A Minibinder for a Sphingomonas Thioredoxin-like Protein

A phenylalanine in a loop was the only aromatic residue at the site studied on the target, a thioredoxin-like fold domain-containing protein from Sphingomonas. Around it lay aliphatic residues, threonines and charged side chains. All structures and binding outcomes were computed, and none was tested by experiment.

Target sequence: MRLFLSLAALGLAVAAGSAQSAQAQHKGVNWASHITQTPAGAYVIGNPAARVKLVEYVSYTCPHCAVFTTESAPVLKGQMVRSGSTSIEIRHFIRDRLDLAAALIARCGGAGKFAGLSDTIFAQQRDWLKRGMEFDQANGQRIAAYPAAAQMRAEADGSGLTAIGKSAGLSDAQITACLSDRAATDRIVAMTTAAPDSIEGTPGFFINGKQAMGVFTWDKLLPLLRAGGAR

Starting binder sequence: MSLSDEELRELLREFEEFRRKVKGSLPLSDETLEEMMKEMKKAFRKNPEARRQFRDFIRSFPKSGSLFTFLQDFRYFRRLLRR

This is the structural model for those sequences.
Amino acid sequence: MRLFLSLAALGLAVAAGSAQSAQAQHKGVNWASHITQTPAGAYVIGNPAARVKLVEYVSYTCPHCAVFTTESAPVLKGQMVRSGSTSIEIRHFIRDRLDLAAALIARCGGAGKFAGLSDTIFAQQRDWLKRGMEFDQANGQRIAAYPAAAQMRAEADGSGLTAIGKSAGLSDAQITACLSDRAATDRIVAMTTAAPDSIEGTPGFFINGKQAMGVFTWDKLLPLLRAGGAR
Amino acid sequence: MSLSDEELRELLREFEEFRRKVKGSLPLSDETLEEMMKEMKKAFRKNPEARRQFRDFIRSFPKSGSLFTFLQDFRYFRRLLRR
């Protein structure tokens, strides 16, 4: 009599526990840690099935992009992306050698490191951009005679972008390989050349395939995202 | 032949010399560079106004930092194809 009651009670408790665990696992999903890649090589941060699909054209040397990334992060990434209501596709719109170096380093660790490296590069932009411009002023003519890969490495070292990459766990050998990777450069350049003609600067935004015309700041983008269903 | 036809023939010759000059000097694959060069050539064939600007570009093309100048002009020439 005791053994049969214990087995029946244990079976019911296990079934109830399993249902509760499945619901808890769904509630615990942090979509901000989920990164995928488009066929064109753009990284997508968040739920692939998000109701609101934000595309951002970025330049790592653009001050407005750095401000946007900092101001938007608590709500855009901390709430809207985390909840799974919104995804962010990052497309590169490169205009200078420092920007290309930053983009190559941001992508150097693959999907697993992209979001963190991209955020760190923007967060530290003032410092590495200042160092990079000073380095170019002092060394740019000399470096101009280097092979393309050596120019990229000199820019990354002189600006401190190499140090940012290493702080994220990239080895010196990985950074050297990434900065000379022609296929990776091709993908970044393809995103830039494929940008619609109406994208004349950064940041540039599309929400569910429609451009947010004249919108360059978080305070102006936020109501458009909420109107699309971002939460 | 007309003066504009002679100018186009000379520009096409300068373009082929330019194509050889930039091969291997940009951090792009040969395939990507060839596709971009074909698009630029198509643009200046279709748009006589673009020919003078393209000639100025190829004659002034710097060895260093040239990717970004090349990209700026590539986007400009693709825009002209849409007209």

The 83-residue binder was modeled with two main contact regions. A loop (binder residues 27 to 29) and Thr32 of helix 2 met the target helix bearing Arg182, Thr185, Asp186 and Val189. Binder helix 4 ran from target Phe93 and Ile94, past Thr193, to the loop holding Asp197. Each candidate carried substitutions in the binder and was compared with the parent sequence, the best design up to that point.

(1) S29Y with R75L was expected to weaken binding severely. In the parent, loop residue Ser29 hydrogen-bonded to target Asp186 through both backbone and side chain. Arg75, on helix 4, lay against target Phe93, Thr193 and Ala195 and hydrogen-bonded to the backbone of Thr192, Ala195 and Ile199. The candidate could not be placed reliably on the target. Tyrosine is much bulkier than serine, and a leucine side chain cannot donate hydrogen bonds, so either change could have been responsible. Both were discarded.

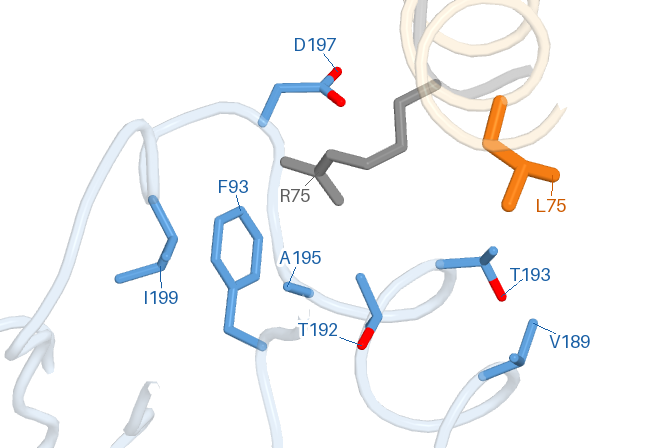
R75L overlaid on the parent pose near target Phe93, Thr192, Thr193, Ala195 and Ile199, with the old side chain gray, the new one orange and target residues blue. In every panel, a dashed line is a polar contact in that particular model; some don't hold up in repeat predictions, and the text doesn't count them.

(2) Introducing P27G into the binder raised its predicted affinity. Pro27 had rested on target Thr185, whereas glycine only grazed Ala148, Arg182 and Thr185. Added contact therefore did not explain the gain, though a more flexible loop may have settled more easily against the target helix. P27G entered the parent sequence.

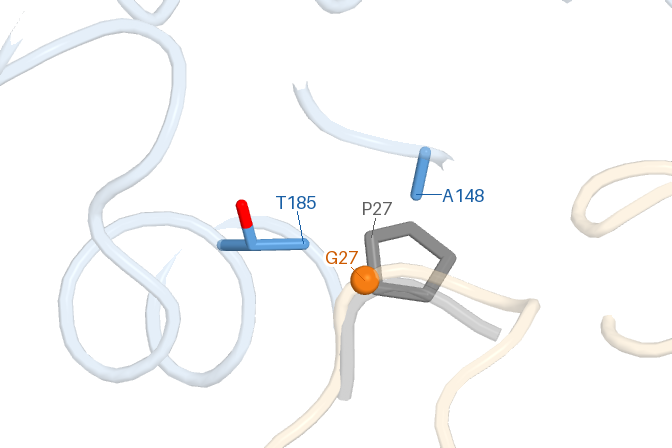
P27G beside target Ala148 and Thr185.

(3) The T32Q and K42E candidate was scored as strongly detrimental to predicted binding. Both positions lay on helix 2, where Thr32 had packed against target Asp186 and hydrogen-bonded to it, while Lys42 had no persistent target contact. No dependable binding mode emerged. The longer glutamine was the more obvious suspect, but this pair could not separate it from the charge reversal at position 42. The parent was retained.

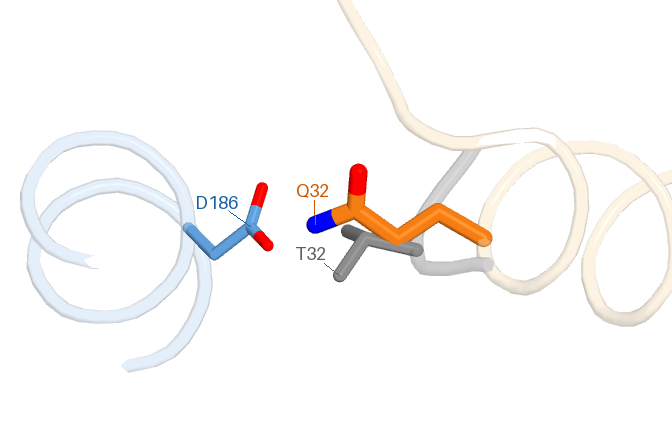
T32Q overlaid on the parent pose beside target Asp186.

(4) After F68N and R75H, the modeled interface was plausibly far less stable. Phe68, on helix 4, had covered target Ile94, Arg95, Asp96, Arg97 and Leu100, and Arg75 had reached the backbone of Thr192 and Ala195. The candidate's position on the target was uncertain. Asparagine lacks the broad nonpolar face of phenylalanine and histidine lacks the reach of arginine, so both were credible causes. Neither was kept.

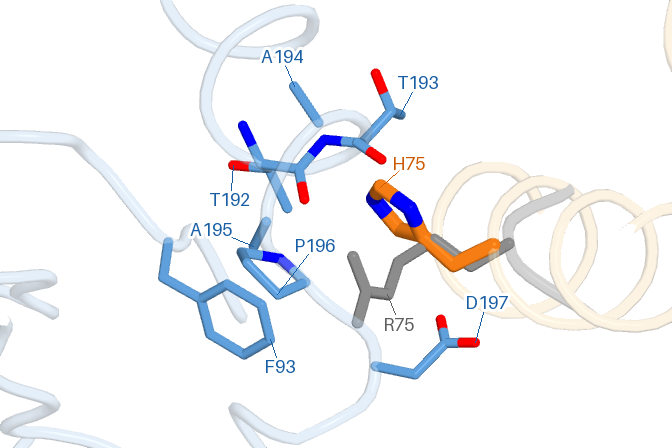
R75H overlaid on the parent pose near target Phe93 and the stretch from Thr192 to Asp197.

(5) L71I was expected to improve binding. Like leucine, isoleucine at this helix 4 position sat against target Ile94 and Val189, and binder Arg75 gained a hydrogen bond to the backbone of Thr193. The differently branched side chain may have fitted this hydrophobic patch better and slightly adjusted the seating of the helix. L71I was carried forward.

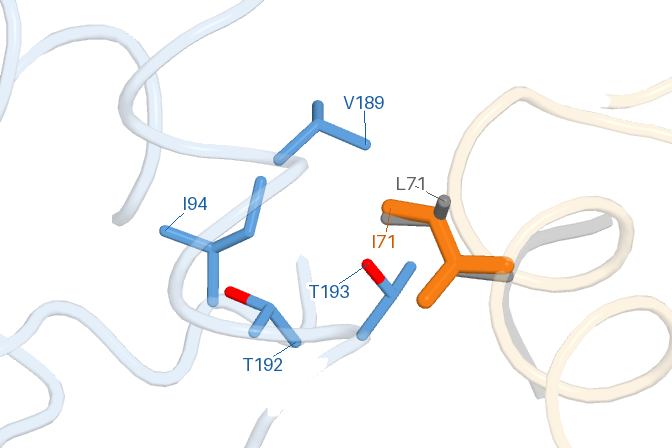
L71I among target Ile94, Val189, Thr192 and Thr193.

(6) Introducing S25E and R78K together increased the predicted affinity. Loop position 25 only brushed target Ala148 before and after, and position 78, on helix 4, remained in marginal contact with Thr193 and Ala194. Binder Arg75 lost its new hydrogen bond to Thr193. These contacts did not account for the improvement, and neither substitution could be credited alone. Both joined the parent sequence.

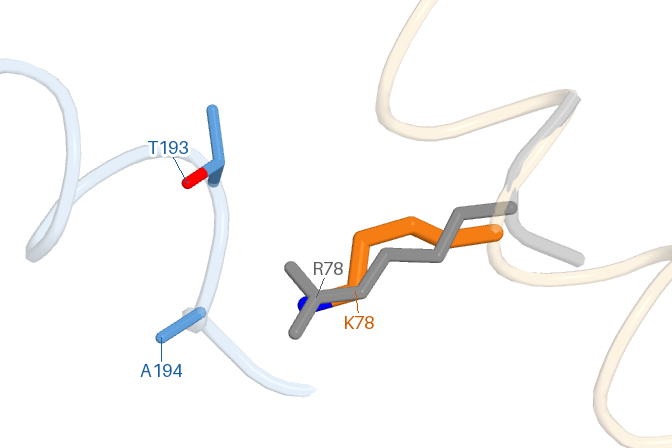
R78K beside target Thr193 and Ala194.

(7) The computed verdict on S29L with D30Y was strongly detrimental. Ser29 had hydrogen-bonded to target Asp186, and Asp30, on helix 2, had formed a salt bridge with target Arg182. The candidate gave no trustworthy complex. Leucine removed a hydroxyl and tyrosine a negative charge, which probably left this charged patch poorly matched, although their separate effects were unknown. The pair was rejected.

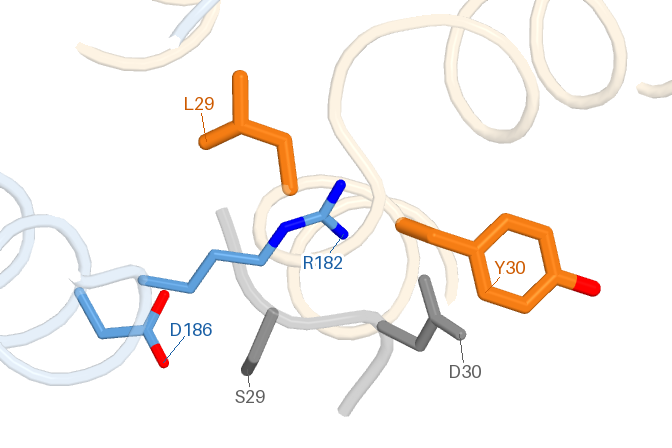
S29L and D30Y overlaid on the parent pose beside target Arg182 and Asp186.

(8) With F44M and F74V, the predicted interface was plausibly less stable. Position 44, on helix 2, made no lasting target contact with either side chain. Valine at position 74, on helix 4, still met target Thr193, and binder Ile71 gained a contact with Thr192. Valine may have covered Thr193 less fully than phenylalanine, or methionine may have altered packing within the binder. The parent stayed unchanged.

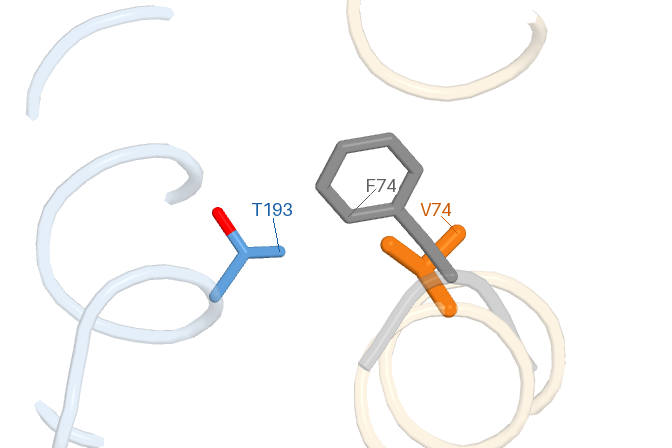
F74V beside target Thr193.

(9) L12E with L28I was expected to strengthen binding. Position 12, on helix 1, had no regular contact with the target before or after. In the loop, Ile28 preserved the leucine's contact with target Val189 and made a backbone hydrogen bond to Arg182, present in the starting design but absent from the immediate parent. Binder Met36 lost its contact with Val189. Isoleucine may have favored a loop shape suited to that hydrogen bond, but its contribution was not isolated. Both substitutions were adopted.

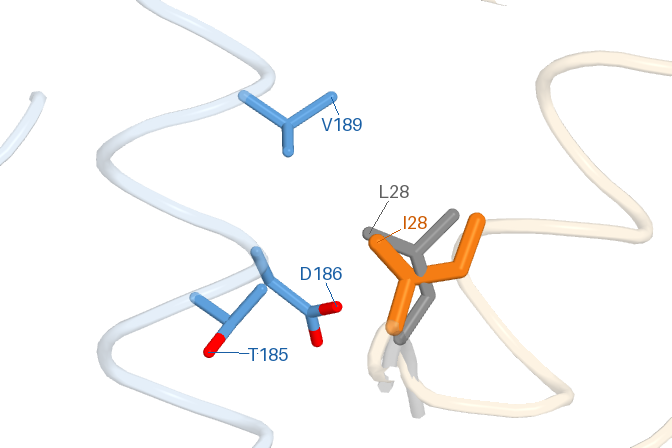
L28I near target Thr185, Asp186 and Val189.

(10) Introducing T32Q alone sharply lowered the predicted affinity. Threonine had both touched and hydrogen-bonded to target Asp186, whereas the glutamine candidate could not be docked with confidence. This substitution was thus sufficient to produce a loss like that of candidate 3. Glutamine can also donate hydrogen bonds, which suggested that the compact shape of threonine mattered as well as its polarity. Thr32 was retained.

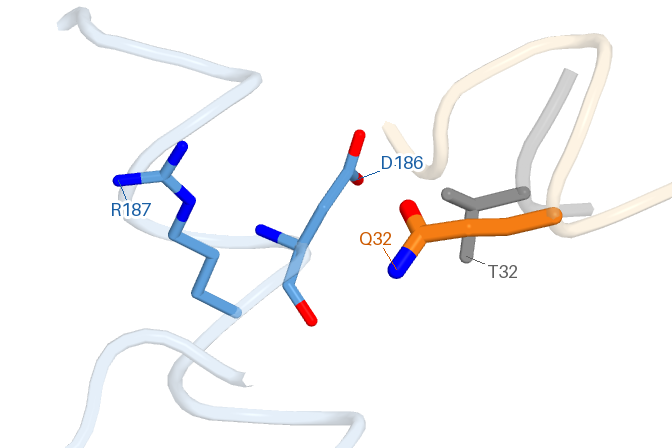
T32Q overlaid on the parent pose near target Asp186 and Arg187.

(11) R79K was scored as essentially inconsequential for predicted binding. Arginine and lysine at this helix 4 position both lay against target Asp197. Either long, positively charged side chain appeared to suit the acidic neighbor. With no clear gain, the parent kept Arg79.

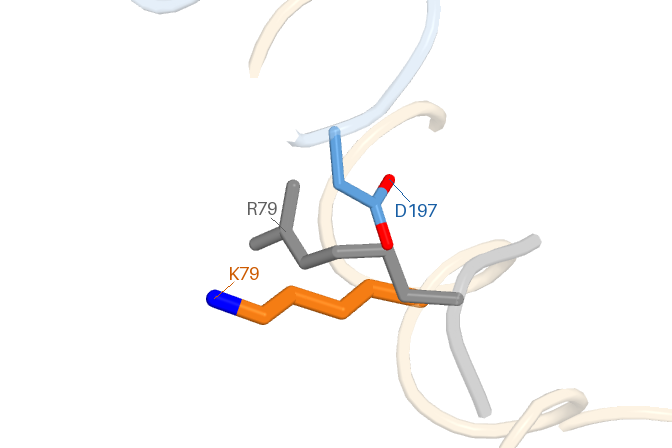
R79K beside target Asp197.

(12) The modeled interface after K23R and T32Q was plausibly much less stable. Loop residue Lys23 had made no sustained target contact, while Thr32 had engaged target Asp186. Once more, no reliable bound arrangement was found. T32Q alone had done the same, so the result showed little about K23R except that it provided no rescue. Neither was carried forward.

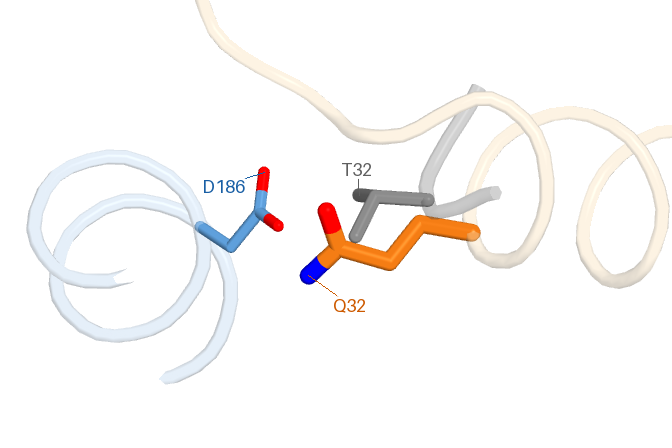
T32Q overlaid on the parent pose next to target Asp186.

(13) E10R was expected to weaken binding. Neither side chain at this helix 1 position contacted the target consistently, yet binder Ile28 lost its backbone hydrogen bond to target Arg182. The charge reversal may have acted indirectly, through the binder's fold or overall charge, but the contacts did not establish how. Glu10 was kept.

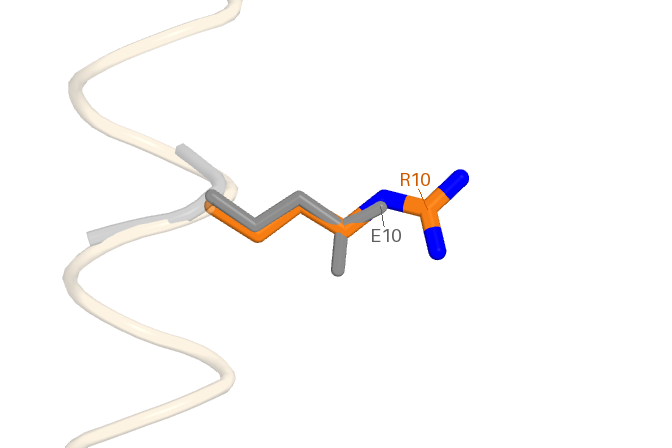
E10R, with no target residue close enough to be drawn.

(14) Introducing R82F into the binder reduced its predicted affinity. Arg82, at the end of helix 4, had formed a salt bridge with target Asp197, and phenylalanine found no stable contact in its place. Loss of the charge pair was the likely cause. The parent kept Arg82.

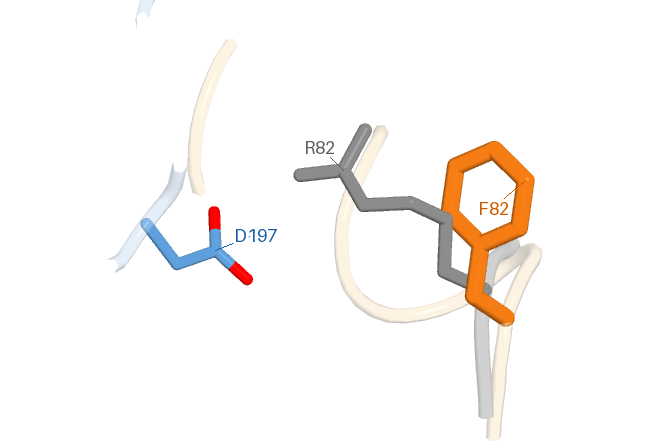
R82F near target Asp197.

(15) I28H was scored as highly detrimental to predicted binding. Ile28 had lain against target Val189 while its backbone hydrogen-bonded to Arg182, and with histidine the binding mode became uncertain. Since leucine and isoleucine had both been accommodated, the flat, polar ring was probably a poor partner for Val189. The substitution was discarded.

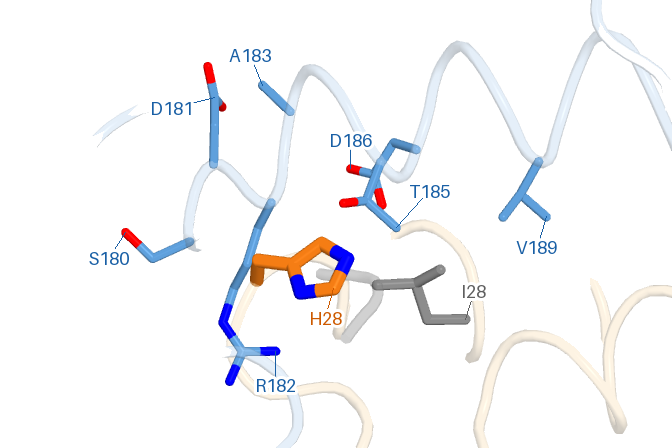
I28H overlaid on the parent pose near target Arg182, Thr185, Asp186 and Val189.

Candidate 9 was the best design overall, combining L12E, S25E, P27G, L28I, L71I and R78K. It was predicted to bind far better than the starting design, and its interface was modeled with confidence.

Final binder sequence: MSLSDEELRELEREFEEFRRKVKGELGISDETLEEMMKEMKKAFRKNPEARRQFRDFIRSFPKSGSLFTFIQDFRYFKRLLRR

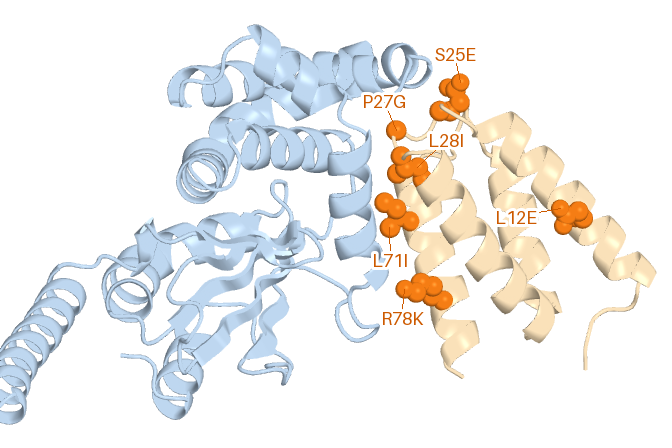
The whole final complex, with the target pale blue, the binder pale orange and side chains that differ from the start shown as orange spheres.

The predictions favored aliphatic side chains against target Val189 and Ile94, with isoleucine at binder positions 28 and 71 and Leu67 alongside. They favored small hydroxyl-bearing residues facing target Asp186, namely Thr32 and, less directly tested, Ser29. Opposite target Asp197, the preference was for positive charge: arginine at position 82 and either arginine or lysine at 79. At position 27, glycine was preferred to proline.

The best model also relied on Phe68 across target residues 94 to 97 and Leu100, Phe74 against Thr193, and Arg75 reaching past Phe93 to the backbone of Thr192, Ala195, Pro196 and Ile199. These binder residues, like Ser29 and Asp30, were replaced only in paired substitutions, so their individual importance remained an inference. The predictions argued most directly against glutamine at position 32, histidine at 28, phenylalanine at 82 and, away from the interface, arginine at 10.